Interviewer: A leucine on a strand of the target, inorganic diphosphatase from Thermaceae, meets both a helix and a strand of our 77-residue minibinder.

The target is: MRAKMLVEWSLGTAERYSWDGERLVPKEPPWRPEWGLAPVNYGLIPGYHNPADHDTLDAIWAGREPVPVGSWLEGEVLGMIWVSDGDHKIILGHPQNLSDLDLGVLWQWFRKRQPRLASAEEAEAFVRSL

The starting binder is: MSKEERTAIEVNKKAKELGFKVSLEEMVTLIKLMANYFSNAKKAGESAEVLLSFQSKPGRKLVVKQDKKGKITVFEK

The predicted pose of the binder on its target:
Amino acid sequence: MRAKMLVEWSLGTAERYSWDGERLVPKEPPWRPEWGLAPVNYGLIPGYHNPADHDTLDAIWAGREPVPVGSWLEGEVLGMIWVSDGDHKIILGHPQNLSDLDLGVLWQWFRKRQPRLASAEEAEAFVRSL
Amino acid sequence: MSKEERTAIEVNKKAKELGFKVSLEEMVTLIKLMANYFSNAKKAGESAEVLLSFQSKPGRKLVVKQDKKGKITVFEK
Repeated sequence: MRAKMLVEWSLGTAERYSWDGERLVPKEPPWRPEWGLAPVNYGLIPGYHNPADHDTLDAIWAGREPVPVGSWLEGEVLGMIWVSDGDHKIILGHPQNLSDLDLGVLWQWFRKRQPRLASAEEAEAFVRSL
Repeated sequence: MSKEERTAIEVNKKAKELGFKVSLEEMVTLIKLMANYFSNAKKAGESAEVLLSFQSKPGRKLVVKQDKKGKITVFEK
């Protein structure tokens, strides 16, 4: 399955944005994890609504390079980070770059949400259910 | 054959013995997704583990654990 994501928070930056349906706006008050910087290129997949958090489906890009906020990325659904509250994160990227993602930093980020790794097949089934 | 592919074969054999339904291709992808985390943990002298979730056993988790020396063990939780 291929999908497109909009980058809301660029890897290694403190400045987080939110898509309001028309534009990217700074998150107010600024939301920051306890380490302050984005552990990944993070954003959303437009057109999919996650009922668990009443918000657009979230995505994490499997890559090592920062991608500017507002950029569009297209790739394969590679897997999913399952979390206990149902606000699961789709892992999107290119198959040749799978090892560019550091799950250790993500496990630290989601540590209170019982994170699990789910396969591309599981992730695709979840996306199709939305 | 890559290190991740060899690891995936071993993990998938144990997963099947435990009753998890997962293709080798899916397991290769999962092992590649955790490879950097495991490599960094080993370099730091730390153990690491990842819990895997599958629809074939939705109430159960496959645990892939790496010790400080890089040895992989697999069990159900």

How do we judge replacements around that leucine?

Designer: That is target L117. All structures and outcomes are computed rather than measured, with binding judged by how a structure prediction model scores each variant's interface. Each step modifies the working design, the best so far, and is compared with it.

Interviewer: What does binder E26->K do?

Designer: E26, on helix 2, hydrogen bonds to target S119 and sits near the like-charged E121. Predicted affinity decreases sharply. K26 only grazes target A120 and E121, and binder N40 loses its hydrogen bond to target D102. Opposite charge alone apparently isn't enough.

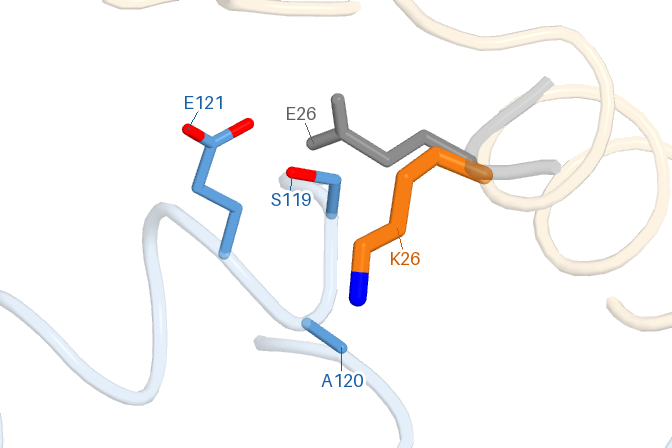
E26->K beside target S119, A120 and E121, with the old side chain gray, the new orange and target residues blue. Only one of the repeated predictions is pictured each time, with dashes for its possible hydrogen bonds; the text counts only contacts that most of the models share.

Interviewer: And M34->R with L51->R?

Designer: M34 brushes target L103 and L117, while L51, on strand 1, rests against target R116 and pairs backbones with L117. This is predicted to impair binding severely. No reliable pose emerges; charge beside the leucines or repulsion from R116 could be responsible.

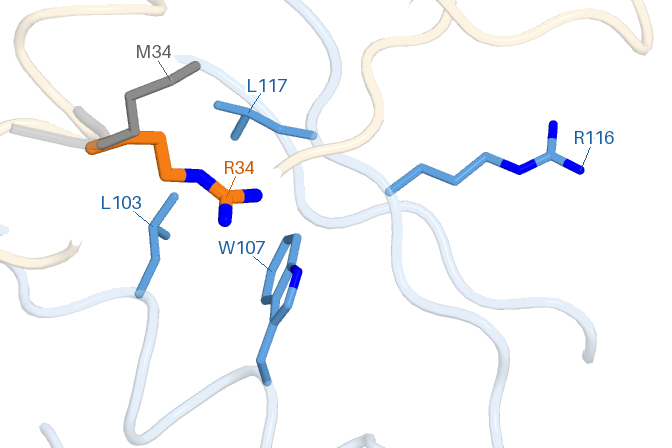
M34->R overlaid on the earlier pose, near target L103, W107, R116 and L117.

Interviewer: What about E26->R with L51->E?

Designer: The old residues touch target S119 and E121, and R116 and L117, respectively. The variant is expected to be a weaker binder. R26 forms a salt bridge with target E124 and E51 keeps the backbone pairing, but the hydrogen bonds to target S119 and D102 disappear, perhaps outweighing the gains.

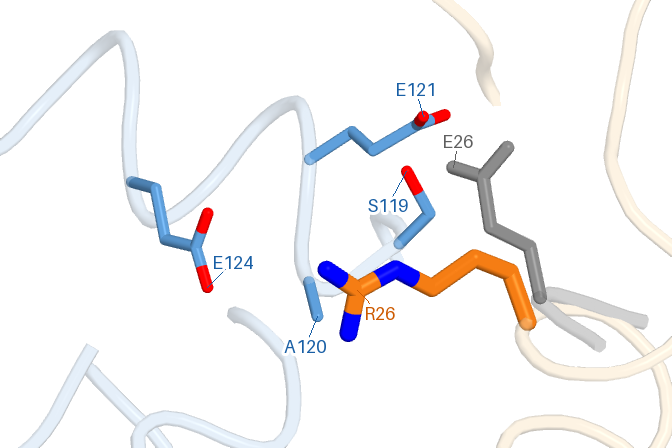
E26->R with target S119, A120, E121 and E124.

Interviewer: How do K32->I and S53->L fare?

Designer: K32 leans on target L98; S53, in a loop, touches target R116 and pairs backbones with L117. Together the replacements are predicted to diminish binding greatly. The binder cannot be placed with confidence. Leucine may crowd the pairing, or branched isoleucine may suit the helix less well.

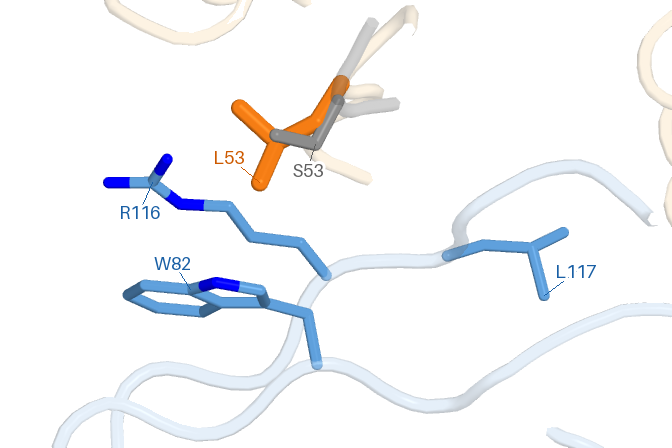
S53->L superimposed on the earlier pose, with target W82, R116 and L117.

Interviewer: And N36->K with Q55->L?

Designer: N36, on helix 2, skims the target from S99 to D102, and loop residue Q55 contacts target E122. Predicted affinity increases, making this the working design. K36 lies against target L101 and D102, L55 against E121 and E122, and binder V50 reaches target L103. Lysine's length and charge plausibly suit D102, though either replacement could be responsible.

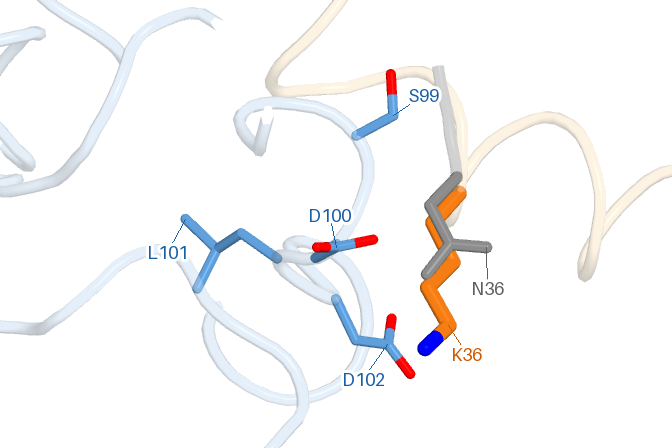
N36->K beside target S99, D100, L101 and D102.

Interviewer: What happens with K36->N and D67->S?

Designer: K36 has those contacts with target L101 and D102, while D67, on strand 2, has no consistent partner. The variant is inferior by the score. N36 hardly reaches the target, which suggests that lysine helps, although an indirect effect of D67->S remains possible.

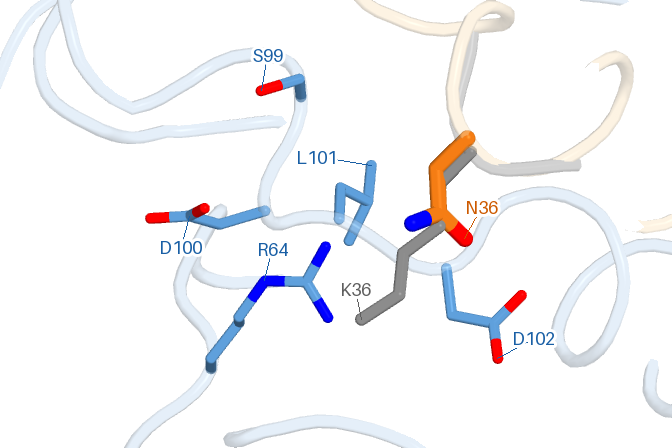
K36->N with target R64 and S99 through D102.

Interviewer: How about Y37->F with V50->A?

Designer: Y37, on helix 2, covers target L103 and G104, and V50 touches L103 and L117. A much weaker binder is expected, with no dependable pose. Losing the tyrosine hydroxyl, the valine's nonpolar bulk, or both may undermine this patch.

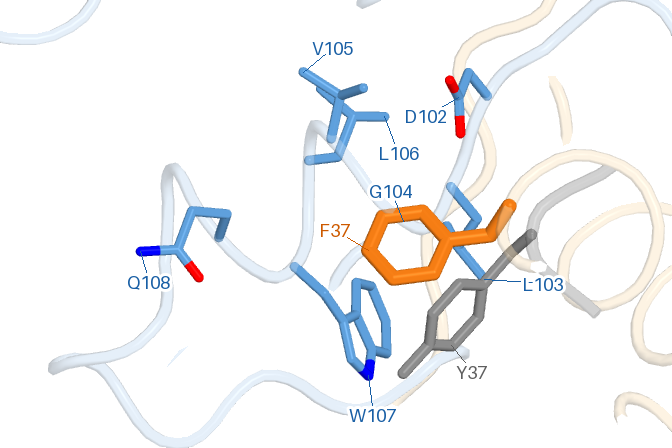
Y37->F laid over the earlier pose, near target L103, G104 and W107.

Interviewer: And L30->G with L52->Q?

Designer: Both leucines touch target L117, L30 from the helix and L52 from the strand; L30 also meets target S119. Predicted affinity decreases steeply, and the pose is uncertain. Glycine removes a side chain and glutamine adds polarity, so the hydrophobic cover over L117 probably suffers.

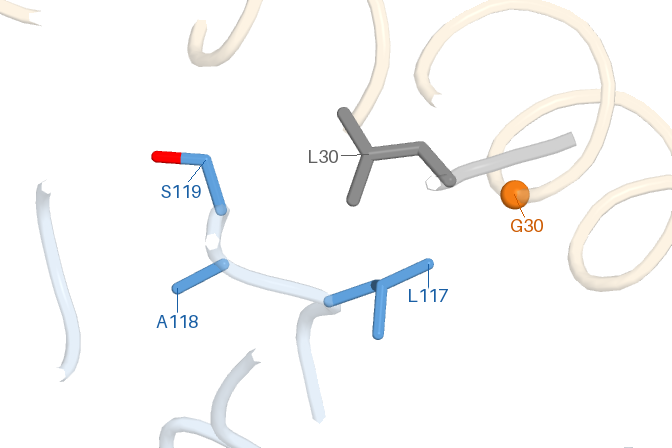
L30->G beside target L117, A118 and S119.

Interviewer: What comes of E26->I with L51->E?

Designer: E26 still bonds to target S119 near E121, and L51 pairs with target L117. This step is predicted to improve binding, so both replacements carry forward. I26 makes only glancing contact, and E51 keeps the pairing. Relief of repulsion from target E121 may help, as may an acid near target R116.

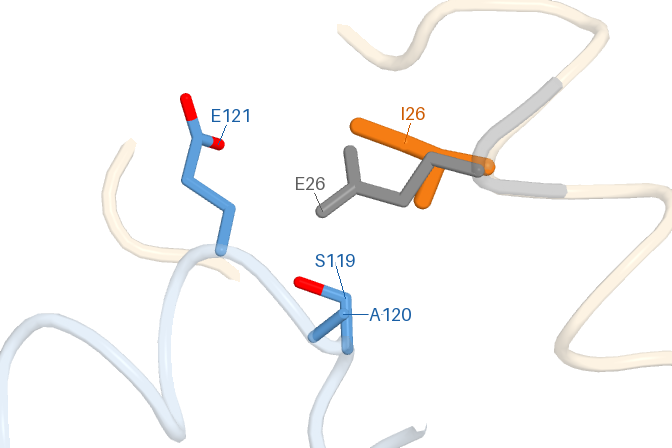
E26->I with target S119, A120 and E121.

Interviewer: What about L52->R and S53->A?

Designer: Both old residues meet target L117, L52 through packing and S53 through its backbone. The result is far inferior by the score, with no trustworthy pose. Arginine's charge probably sits badly against leucine, though the alanine may contribute.

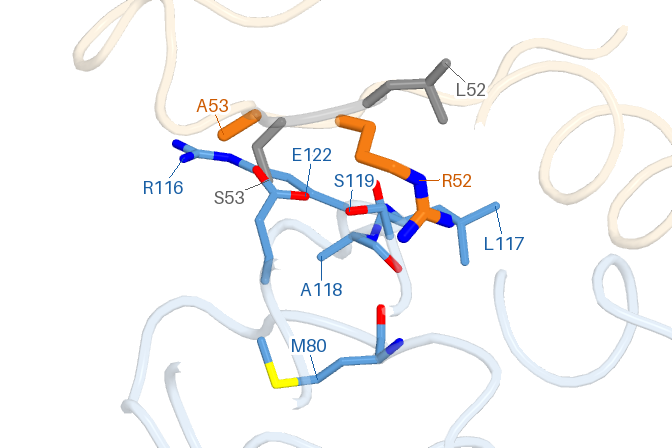
L52->R and S53->A overlaid on the earlier pose, near target M80, R116, L117 and E122.

Interviewer: And K36->Q with E49->H?

Designer: K36 rests on target L101 and D102; E49, on strand 1, grazes target W107. The pair is predicted to diminish binding. Q36 touches D102 and hydrogen bonds to target R64, while H49 stays marginal. Hydrogen bonds also appear elsewhere, so the contacts explain little, though losing positive charge near D102 may matter.

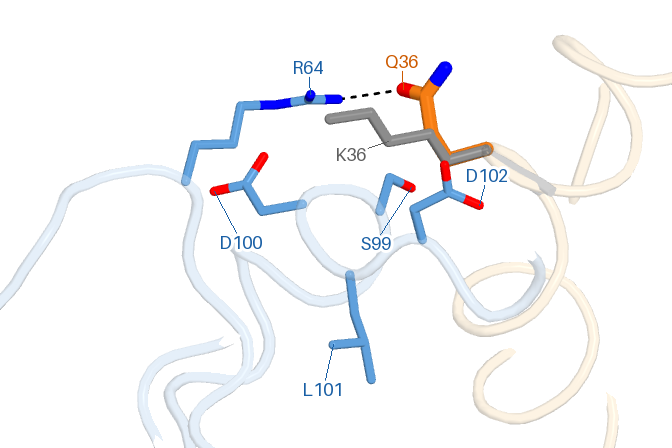
K36->Q near target R64, L101 and D102.

Interviewer: What does E51->Q do alone?

Designer: E51 pairs backbones with target L117. Predicted affinity decreases greatly. Q51 preserves that pairing, but binder K36 leaves target L101 and binder L55 loses a backbone hydrogen bond to target E122, despite some new packing nearby. Since glutamine is similar in size, the negative charge near target R116 probably matters.

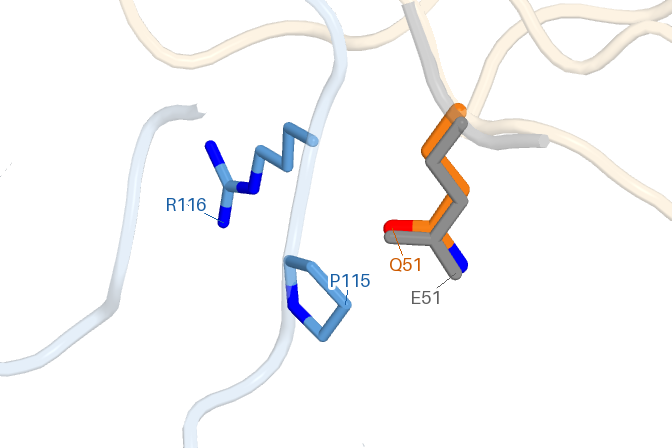
E51->Q beside target P115 and R116.

Interviewer: And L33->Q?

Designer: L33, on helix 2, nestles among target I91, L98 and L117. The replacement is predicted to impair binding heavily. The binder adopts a different pose, with Q33 hydrogen bonding to the backbone of target L101 and L103. An amide presumably finds no good partner in the original hydrophobic pocket.

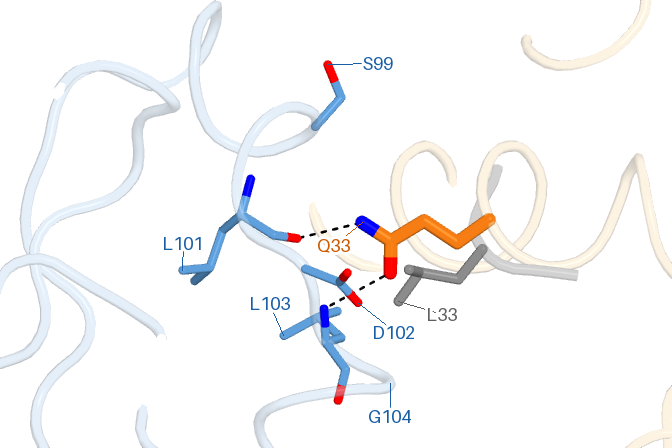
L33->Q with the old binder laid onto the new pose, near target L101, D102 and L103.

Interviewer: How does L55->I compare?

Designer: L55 touches target E122 and bonds to it through the binder's backbone. Predicted affinity is essentially unchanged, and leucine stays. I55 keeps both interactions, and binder N40 regains its bond to target D102. Either nonpolar shape seems to fit.

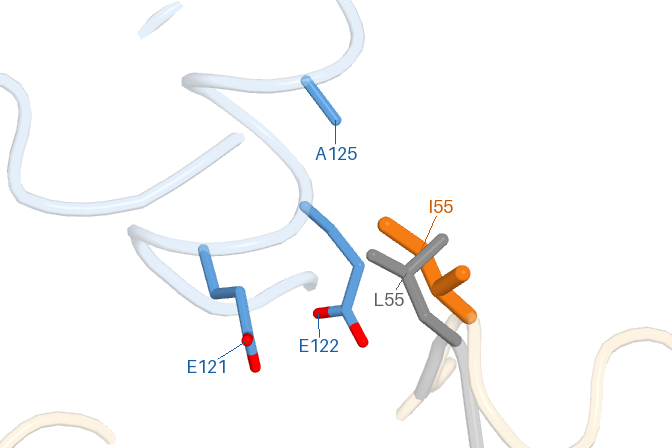
L55->I with target E121, E122 and A125.

Interviewer: What about L52->Q with K61->R?

Designer: L52 sits on target L117, and loop residue K61 lies against the similarly charged target R116. This is expected to be a far weaker binder. No convincing pose emerges. Polarity at 52 is again a suspect, but that position has only changed alongside others.

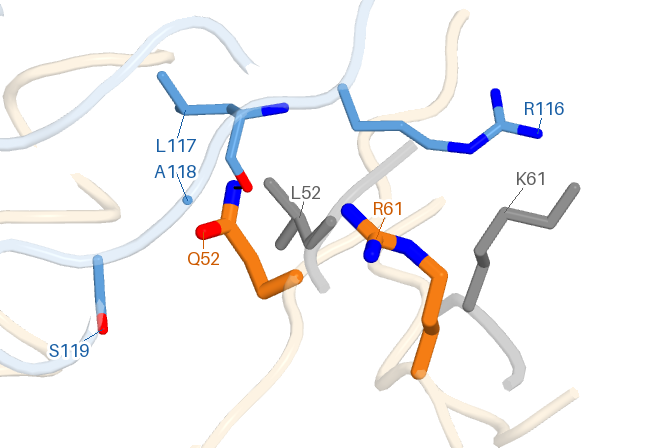
L52->Q and K61->R near target R116 through S119.

Interviewer: And I26->S?

Designer: I26 scarcely reaches target S119 and E121. Serine is predicted to boost binding and joins the working design. Binder S26 and S23 both hydrogen bond to target E121, M34 settles on target L117, and N40 bonds to target D102. Binder K36 loses contact with target L101, and F54 its backbone bond to target E122. A small, neutral hydrogen bond donor seems to suit E121.

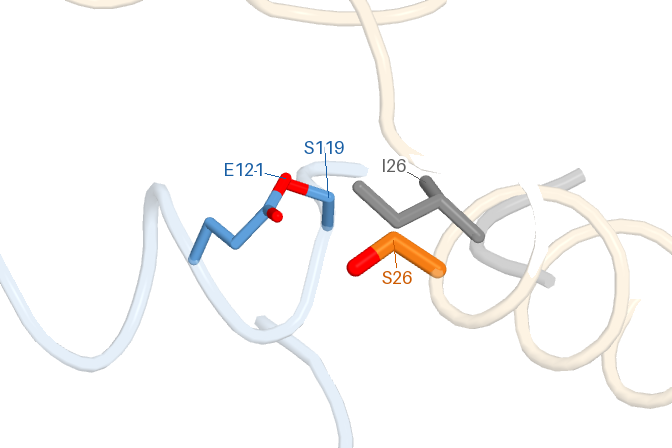
I26->S beside target S119 and E121.

Interviewer: Which design is best overall?

Designer: The one carrying E26->S, N36->K, L51->E and Q55->L, which is expected to be a much stronger binder than the start and has a confidently modelled interface.

Its sequence is: MSKEERTAIEVNKKAKELGFKVSLESMVTLIKLMAKYFSNAKKAGESAEVELSFLSKPGRKLVVKQDKKGKITVFEK

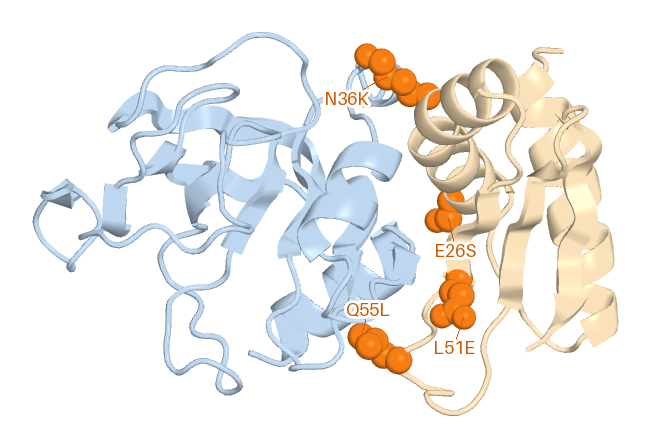
The final complex, with the target pale blue, the binder pale orange and side chains that differ from the start as orange spheres.

Interviewer: So what does this target want from a binder?

Designer: The predictions favor a hydrophobic center, with binder L30, L33, M34, V50 and L52 around target L117, and Y37 over target L103. Of these, only L33 is tested alone. Binder positions 51 and 53 anchor the center through backbone hydrogen bonds to L117.

Around it, they favor glutamate at 51, which forms a salt bridge with target R116 in the final model, and serine at 26 facing target E121. Lysine at 36 beside target D102 is probably helpful, and leucine and isoleucine serve about equally at 55. They argue against long, positive side chains at 26 and against neutralizing E51, and they suggest avoiding polar, charged or much smaller residues in the hydrophobic center.